The target was a GTP-binding protein from Gammaproteobacteria.

Target sequence: MPLTHHPLVQEFPEHKDKVHALKTSNNFFHHLMERYESIDKQIYRIESGEEPTSDDYVNRLGKERLQLKDELYQIILTAK

Starting nanobody, numbered sequentially along the chain: QVQLQESGGGLEQPGGSLRLSCATSGVIDGIKVRGWYRQAPGKQRELVATFLYEHLTYYADFVEGRFTISRDNAKNTVYLQMNGLRPEDTAVYYCHAGKYALPNAGNNNYWGQGTQVTVSS

The two are predicted to dock like this:
Amino acid sequence: MPLTHHPLVQEFPEHKDKVHALKTSNNFFHHLMERYESIDKQIYRIESGEEPTSDDYVNRLGKERLQLKDELYQIILTAK
Amino acid sequence: QVQLQESGGGLEQPGGSLRLSCATSGVIDGIKVRGWYRQAPGKQRELVATFLYEHLTYYADFVEGRFTISRDNAKNTVYLQMNGLRPEDTAVYYCHAGKYALPNAGNNNYWGQGTQVTVSS
């Protein structure tokens, strides 16, 4: 089964225009989006075997990715 | 019921330091984030720093590495160590607890009364 990245725009395809707009208009959103993408890339390297690490650490990264996704989603839902 | 109490504000010189504390009491069910906002006279309240999840943190750009958020879970207390203070840091600092870091009209946003930080010009 191939590993995949989870880019934020692909997680919220129905909101792609809002994601692009918020990236430039909301500094908090922009920084959280960058943090999300960085964690996602790190998880990908760990799961592909490029970066050996403990199971506890990769589980923590997964929870952080989910929390960032939830915060980003709430901002998307409440933006006008 | 969640109550937040800030302390540690005061008057400082440019380049000085202050440590703010925010004690939390009550049932903290549904609280995911805890952090700090500030509001200068005539300006909107702005996010300074917050915990988003356990050790995952956010700092506003204007912090520029000068402030550090930390916590003591045994005391249910969040801290903001403020170093390199500047006159533009003058504001009322509010502790925030809630479901999301950017608060919305919702049931799980709690604020302290605020603590004044004044940095002389």

All structures and binding effects described here came from computation, not from experiment.

The first step, H55D/N104D, was predicted to be neutral, and the start remained the working design. In the binder's CDR2, His55 had only grazed target Arg60, and Asp55 found no stable partner. In CDR3, Asp104 stayed at the fringe, near target Gln74 and Thr78.

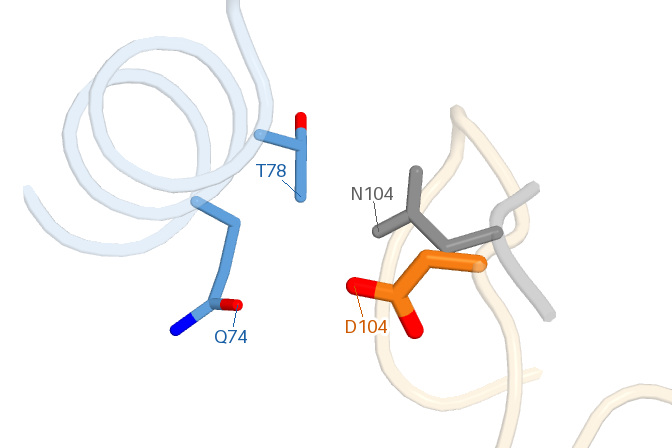
N104D near target Gln74 and Thr78, with the old side chain in gray, the new one in orange and target residues in blue. Dashes in these pictures mark polar contacts in a single prediction; the text goes by what most predictions agree on, which may be fewer bonds.

E54W/Y100N ranked far worse and was discarded. The binder's Glu54 had been peripheral, but its Tyr100 had lain against target Asp70, Glu71 and Gln74. The variant could not be placed reliably, so it can only be inferred that the small asparagine failed to replace the ring's broad surface; the bulky Trp54 may also have contributed.

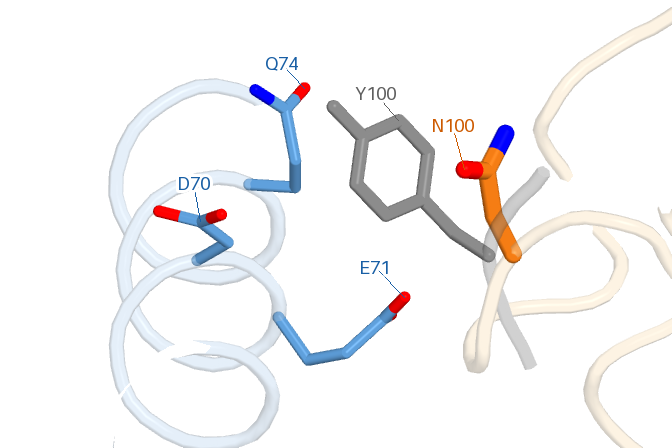
Y100N beside target Asp70, Glu71 and Gln74.

E54Q/Y58M underperformed in silico and was also dropped. The binder's Tyr58 had covered target Phe28, His31 and Leu32, a patch that a flexible methionine may fit less well than a flat ring. With the new binding mode uncertain, this could not be separated from the loss of charge at position 54.

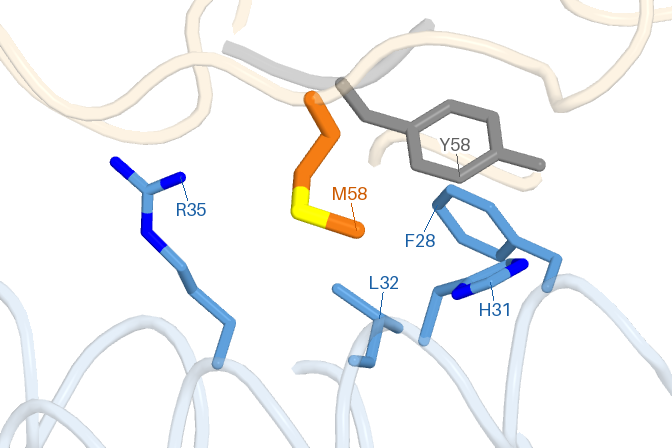
Y58M with target Phe28, His31, Leu32 and Arg35.

Y53R/E54Y was predicted to be tolerated but brought no gain, leaving the working design unchanged. The binder's Tyr53 had rested against target Lys63, Glu64 and Gln67. Arg53 hydrogen-bonded to Gln67 instead, while the new Tyr54 took up contact with Lys63 and Gln67, perhaps compensating for the missing ring. The backbone hydrogen bond from binder Leu102 to target Glu71 was lost.

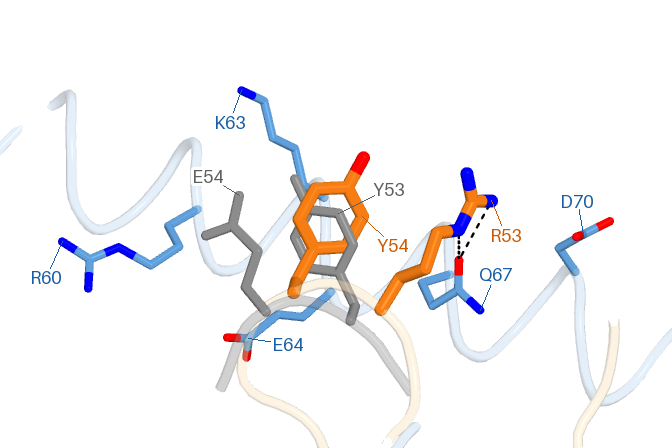
Y53R/E54Y among target Arg60, Lys63, Glu64, Gln67 and Asp70.

V33P/L102I came out behind in the prediction and was not kept. Position 33, in CDR1, made no lasting contact before or after. Ile102 preserved leucine's contacts with target Phe28 and Ile75 but lacked the backbone bond to Glu71, and binder Ala101 left Phe28. Branching close to the backbone may have shifted CDR3, although proline could also have disturbed the binder's fold.

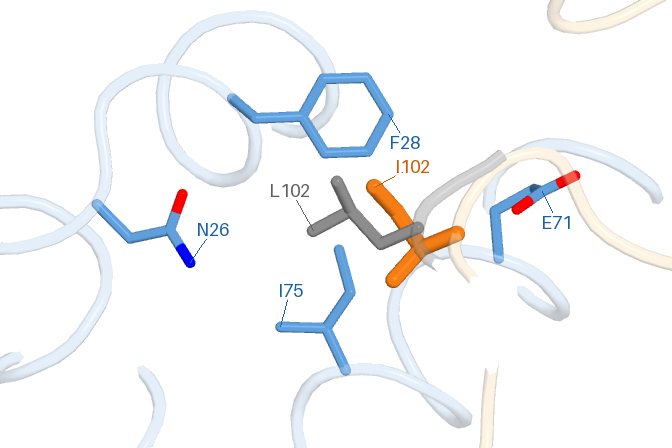
L102I with target Asn26, Phe28, Glu71 and Ile75.

V33Y/Y53D/H55D was predicted to be highly damaging and was rejected. No dependable complex emerged. Asp53 would have replaced a ring with a negative charge beside target Glu64, a plausible source of repulsion, but the binder's enlarged residue 33 offered another explanation.

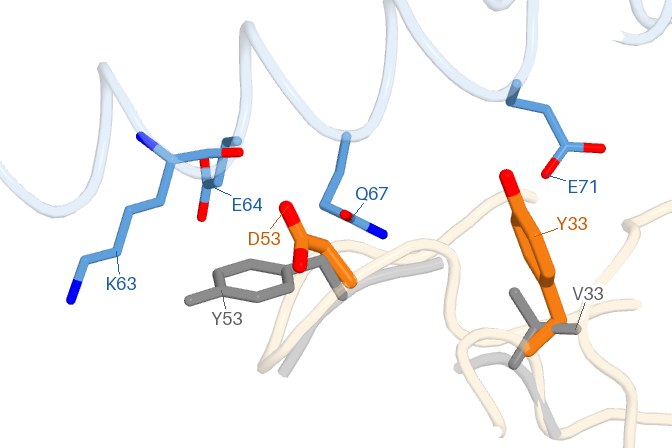
Y53D and V33Y laid onto the earlier design's pose, near target Lys63, Glu64, Gln67 and Glu71.

K32H/V33F ranked far worse and was set aside, its orientation on the target unresolved. Binder Lys32 had merely brushed target Gln67, and Val33 had no regular partner, so lost contacts explained little. Every replacement of Val33 had accompanied a decline, hinting at a role in supporting the loops.

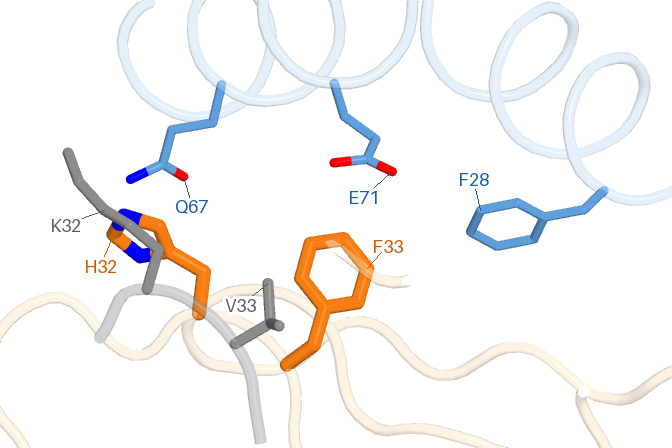
K32H/V33F near target Phe28, Gln67 and Glu71.

Y53T/H55D/L102H outperformed the start in silico and became the working design. The compact Thr53 hydrogen-bonded to target Glu64 and nestled against Gln67 and Leu68. Asp55 now formed a salt bridge with target Arg60, despite the like charge of Glu64 nearby; it had not done so in the first step, suggesting that it needed the right neighbours. His102 kept the backbone bond to target Glu71 and the contact with Ile75, and added a further hydrogen bond to Glu71, though it left Phe28. Binder Leu56 also lost touch with Glu64. Better polar pairing probably helped, but no single swap could be credited.

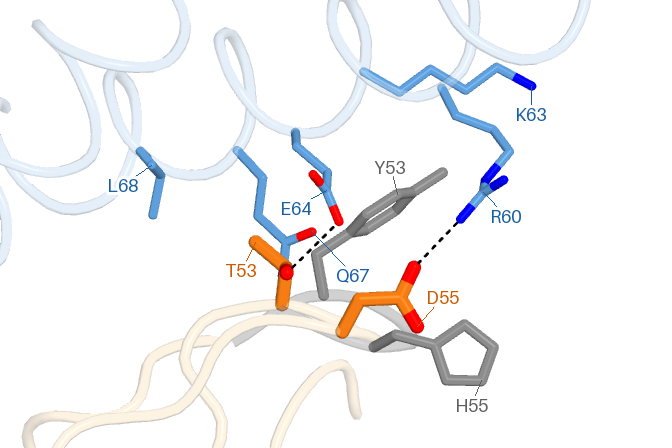
Y53T and H55D with target Arg60, Lys63, Glu64, Gln67 and Leu68.

D55R/T57F/Y58D came out far behind this new working design and was abandoned. The model gave no trustworthy placement. In the binder, Arg55 would have faced target Arg60 with a like charge, and Asp58 would have removed the aromatic cover from target Phe28 and His31. Replacing Thr57, whose backbone had bonded to target Arg35, may have added to the cost.

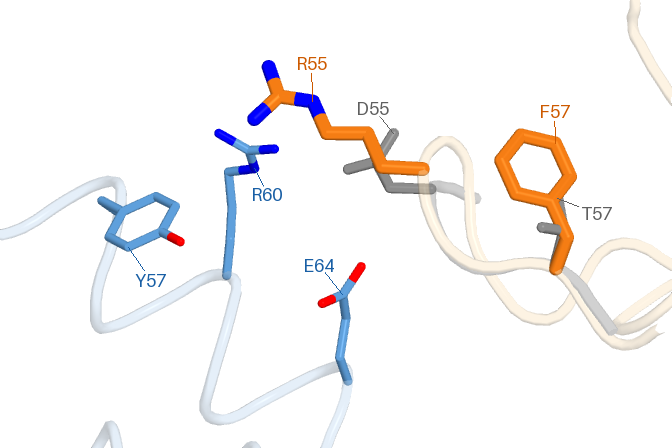
D55R and T57F laid onto the earlier design's pose, near target Tyr57, Arg60 and Glu64.

T50S/T53I/Y100W was predicted to be strongly deleterious and was not adopted. Its docking was uncertain. Binder Thr50 had scarcely reached target Phe28, but Ile53 lacked the hydroxyl available for bonding to target Glu64, and Trp100 may have been the wrong shape for tyrosine's site.

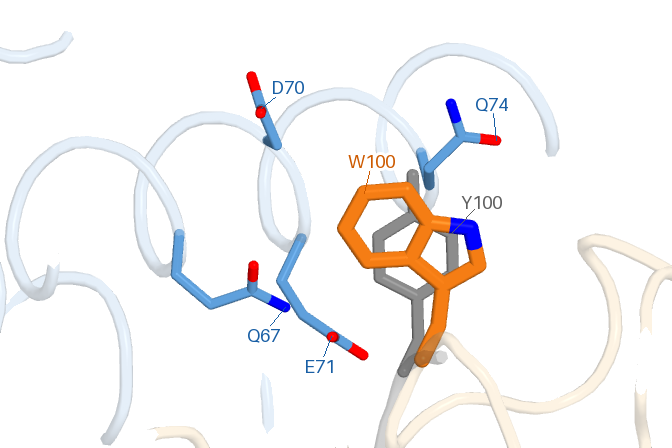
Y100W with target Gln67, Asp70, Glu71 and Gln74.

L56Q/Y100T also underperformed by a wide margin in silico and was dropped, with no clear binding mode. Binder Leu56 had leaned on target Arg35, whose long side chain offers nonpolar surface. Making that contact polar while removing the ring at position 100 probably weakened both loops' predicted hold.

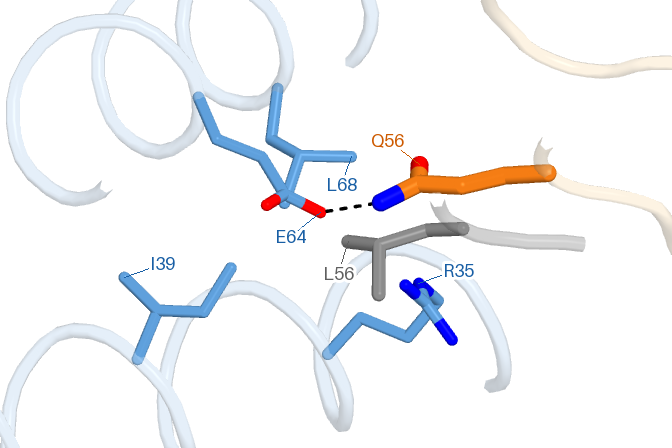
L56Q near target Arg35, Ile39, Glu64 and Leu68.

K32L/L56F was predicted to be advantageous and was carried forward. Binder Leu32 remained as marginal to target Gln67 as lysine had been. Phe56 kept the contact with target Arg35, where an aromatic face can suit the flat, charged guanidinium group. Nearby, the backbone bond to Arg35 passed from binder Thr57 to Asp55, binder Glu54 gained a salt bridge with target Arg60, and framework Asp61 regained a hydrogen bond to target His31. CDR2 seemed to have settled more favorably, though either swap could have been responsible.

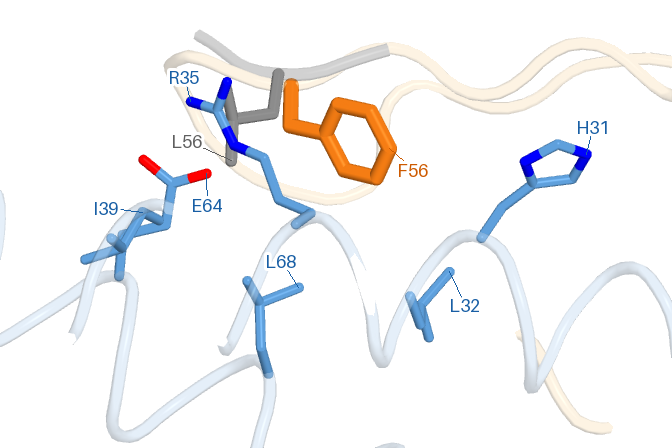
L56F among target His31, Leu32, Arg35, Ile39, Glu64 and Leu68.

L52V/P103A ranked better still and replaced the working design. Val52 retained leucine's contacts with target Phe28 and Leu32 but gave up a backbone bond to Gln67, and position 103 stayed off the interface. Binder Phe56 now reached target Leu32, Tyr58 hydrogen-bonded to target Asn27, and His102 moved from target Thr78 to Phe28, while the salt bridge of binder Glu54 lapsed. A smaller side chain or a freer CDR3 backbone may have let the neighbours close around the hydrophobic patch.

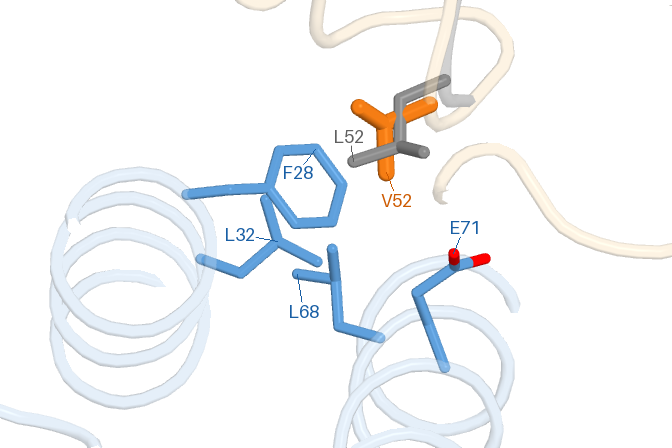
L52V with target Phe28, Leu32, Leu68 and Glu71.

With F56W/Y58F the binder came out ahead in the prediction, and both swaps were retained. The larger Trp56 spanned target His31, Leu32, Arg35 and Leu68, while binder Val52 withdrew from Leu32. Phe58 lost the hydroxyl bond to target Asn27 but still lay against Asn27, Phe28 and His31. Binder Asp61 picked up a backbone bond to Asn27, and His102 bonded to target Asn26. Wider burial of nonpolar surface was a likely contributor.

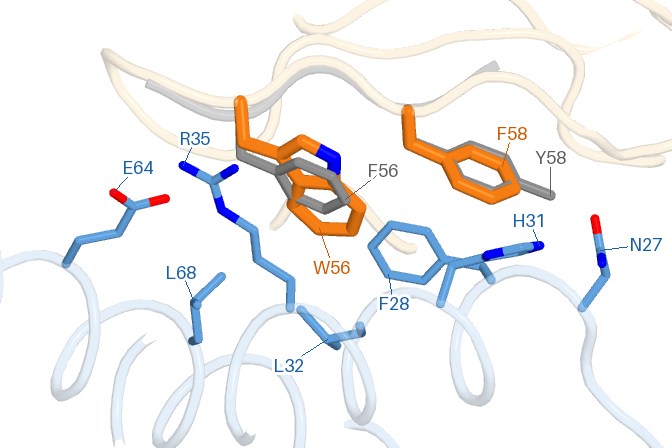
F56W/Y58F with target Asn27, Phe28, His31, Leu32, Arg35, Glu64 and Leu68.

T53L/N104Y ranked far worse, so the working design stood. Leu53 lost the hydrogen bond to target Glu64 and the contact with Leu68. Binder Asn104 had by now settled against target Gln74, Ile75 and Thr78, hydrogen-bonding to Thr78, whereas Tyr104 only skimmed Gln74. Binder Ala101 gained target Phe28, but Val52 lost it, and Asp55 lost its links to target Arg35 and Arg60. The larger side chains appeared to unseat both loops.

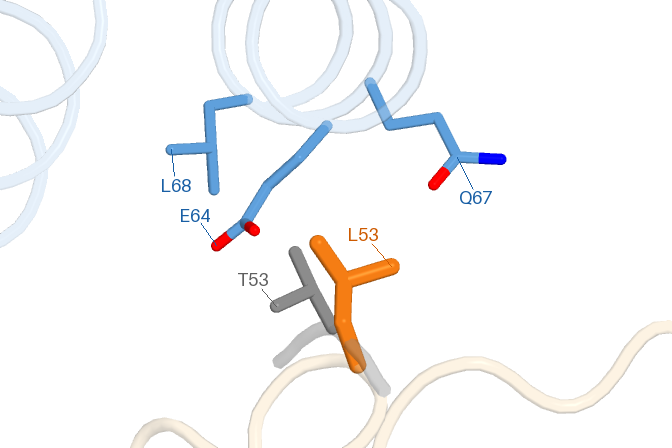
T53L beside target Glu64, Gln67 and Leu68.

T53R/W56L was predicted to be severely damaging and was discarded without yielding a credible complex. The binder had earlier tolerated Arg53, alongside Tyr54 and Leu56. Here the same residues at 53 and 56 displaced threonine's close fit at target Glu64 and tryptophan's broad coverage, which probably made them costly by comparison.

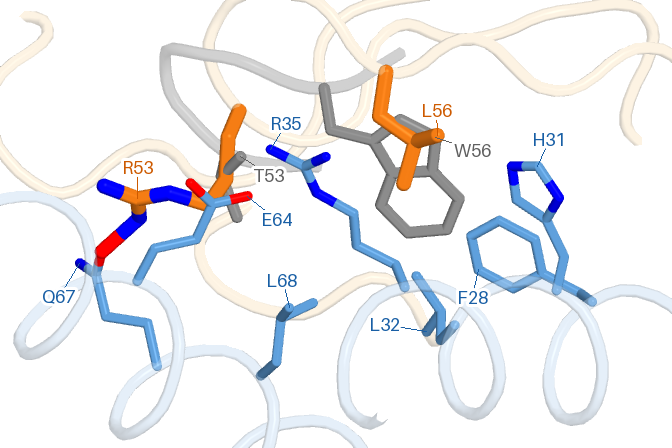
T53R/W56L among target Phe28, His31, Leu32, Arg35, Glu64, Gln67 and Leu68.

N104L/A105L underperformed in silico and was not retained. Leu104 gave up all of asparagine's stable contacts, including the hydrogen bond to target Thr78, and Leu105 hardly reached Thr78, as with alanine. Binder Val52 regained its backbone bond to target Gln67 and Ala101 met target Phe28, but Asp55 lost its bond to target Arg35. This edge of the site seemed to prefer a small polar group.

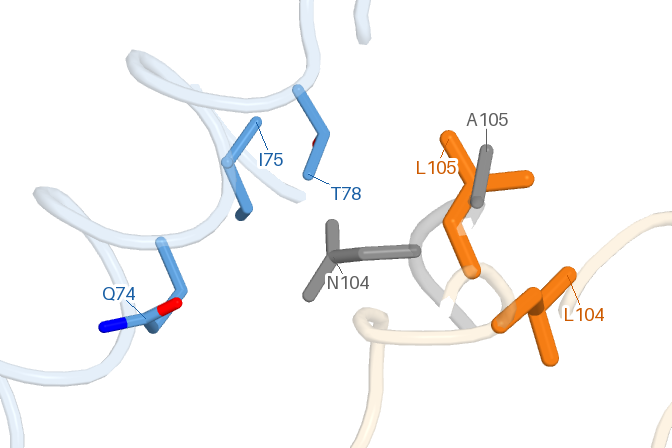
N104L/A105L near target Gln74, Ile75 and Thr78.

F58W/Y100R came out far behind in the prediction and was rejected, its placement in doubt. Arginine might have seemed suited to target Asp70 and Glu71, but binder Tyr100 already hydrogen-bonded to Asp70 while supplying a rigid contact surface. Trp58 may also have crowded target Asn27, Phe28 and His31.

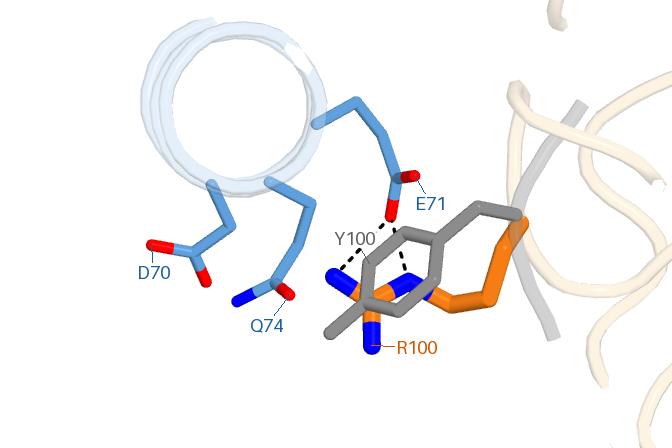
Y100R facing target Asp70, Glu71 and Gln74.

Y100L/A101V was predicted to be deleterious and was dropped. Leu100 still touched target Glu71 and Gln74 but lost Asp70 altogether. Val101 kept the backbone bond to Glu71 and added contact with target Phe28 and Glu71. Binder His102 slid from target Asn26 and Phe28 toward Gln74 and Thr78, and binder Asn104 left target Ile75. The added contacts apparently did not repay these losses.

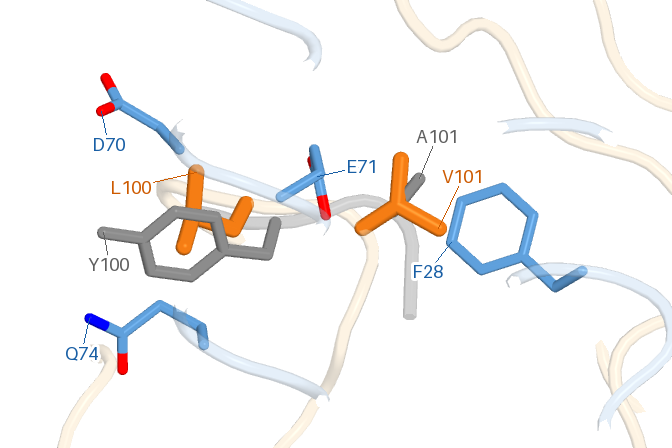
Y100L/A101V with target Phe28, Asp70, Glu71 and Gln74.

The best design overall was the one reached with F56W/Y58F. It carried K32L/L52V/Y53T/H55D/L56W/Y58F/L102H/P103A, ranked far better than the start, and had a confidently predicted interface.

Final sequence: QVQLQESGGGLEQPGGSLRLSCATSGVIDGILVRGWYRQAPGKQRELVATFVTEDWTFYADFVEGRFTISRDNAKNTVYLQMNGLRPEDTAVYYCHAGKYAHANAGNNNYWGQGTQVTVSS

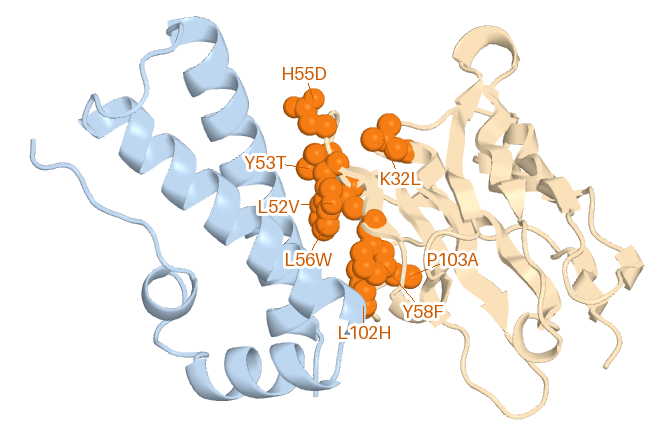
The whole final complex, with the target in pale blue, the binder in pale orange and the side chains that differ from the start as orange spheres.

The predictions favored a binder that covered the target's helical patch around Phe28, His31, Leu32 and Leu68 with a large aromatic at position 56, phenylalanine or tyrosine at 58, and aliphatic side chains at 47 and 52. Around this core they favored well-placed polar partners: a small hydroxyl-bearing residue at 53 for target Glu64, acids at 54 and 55 for target Arg60, and Asp61 for target Asn27 and His31. In CDR3 they favored Tyr100 against target Asp70, Glu71 and Gln74, backbone bonds from 101 and 102 to Glu71, histidine at 102, and asparagine at 104 for target Thr78.

Because swaps always came in groups, the warnings were inferences. The predictions argued against replacing the binder's Tyr100 or Val33, placing an acid or a purely aliphatic residue at 53 or a positive charge at 55, making 56 smaller or polar, straying from a single ring at 58, and putting bulky hydrophobic groups at 104.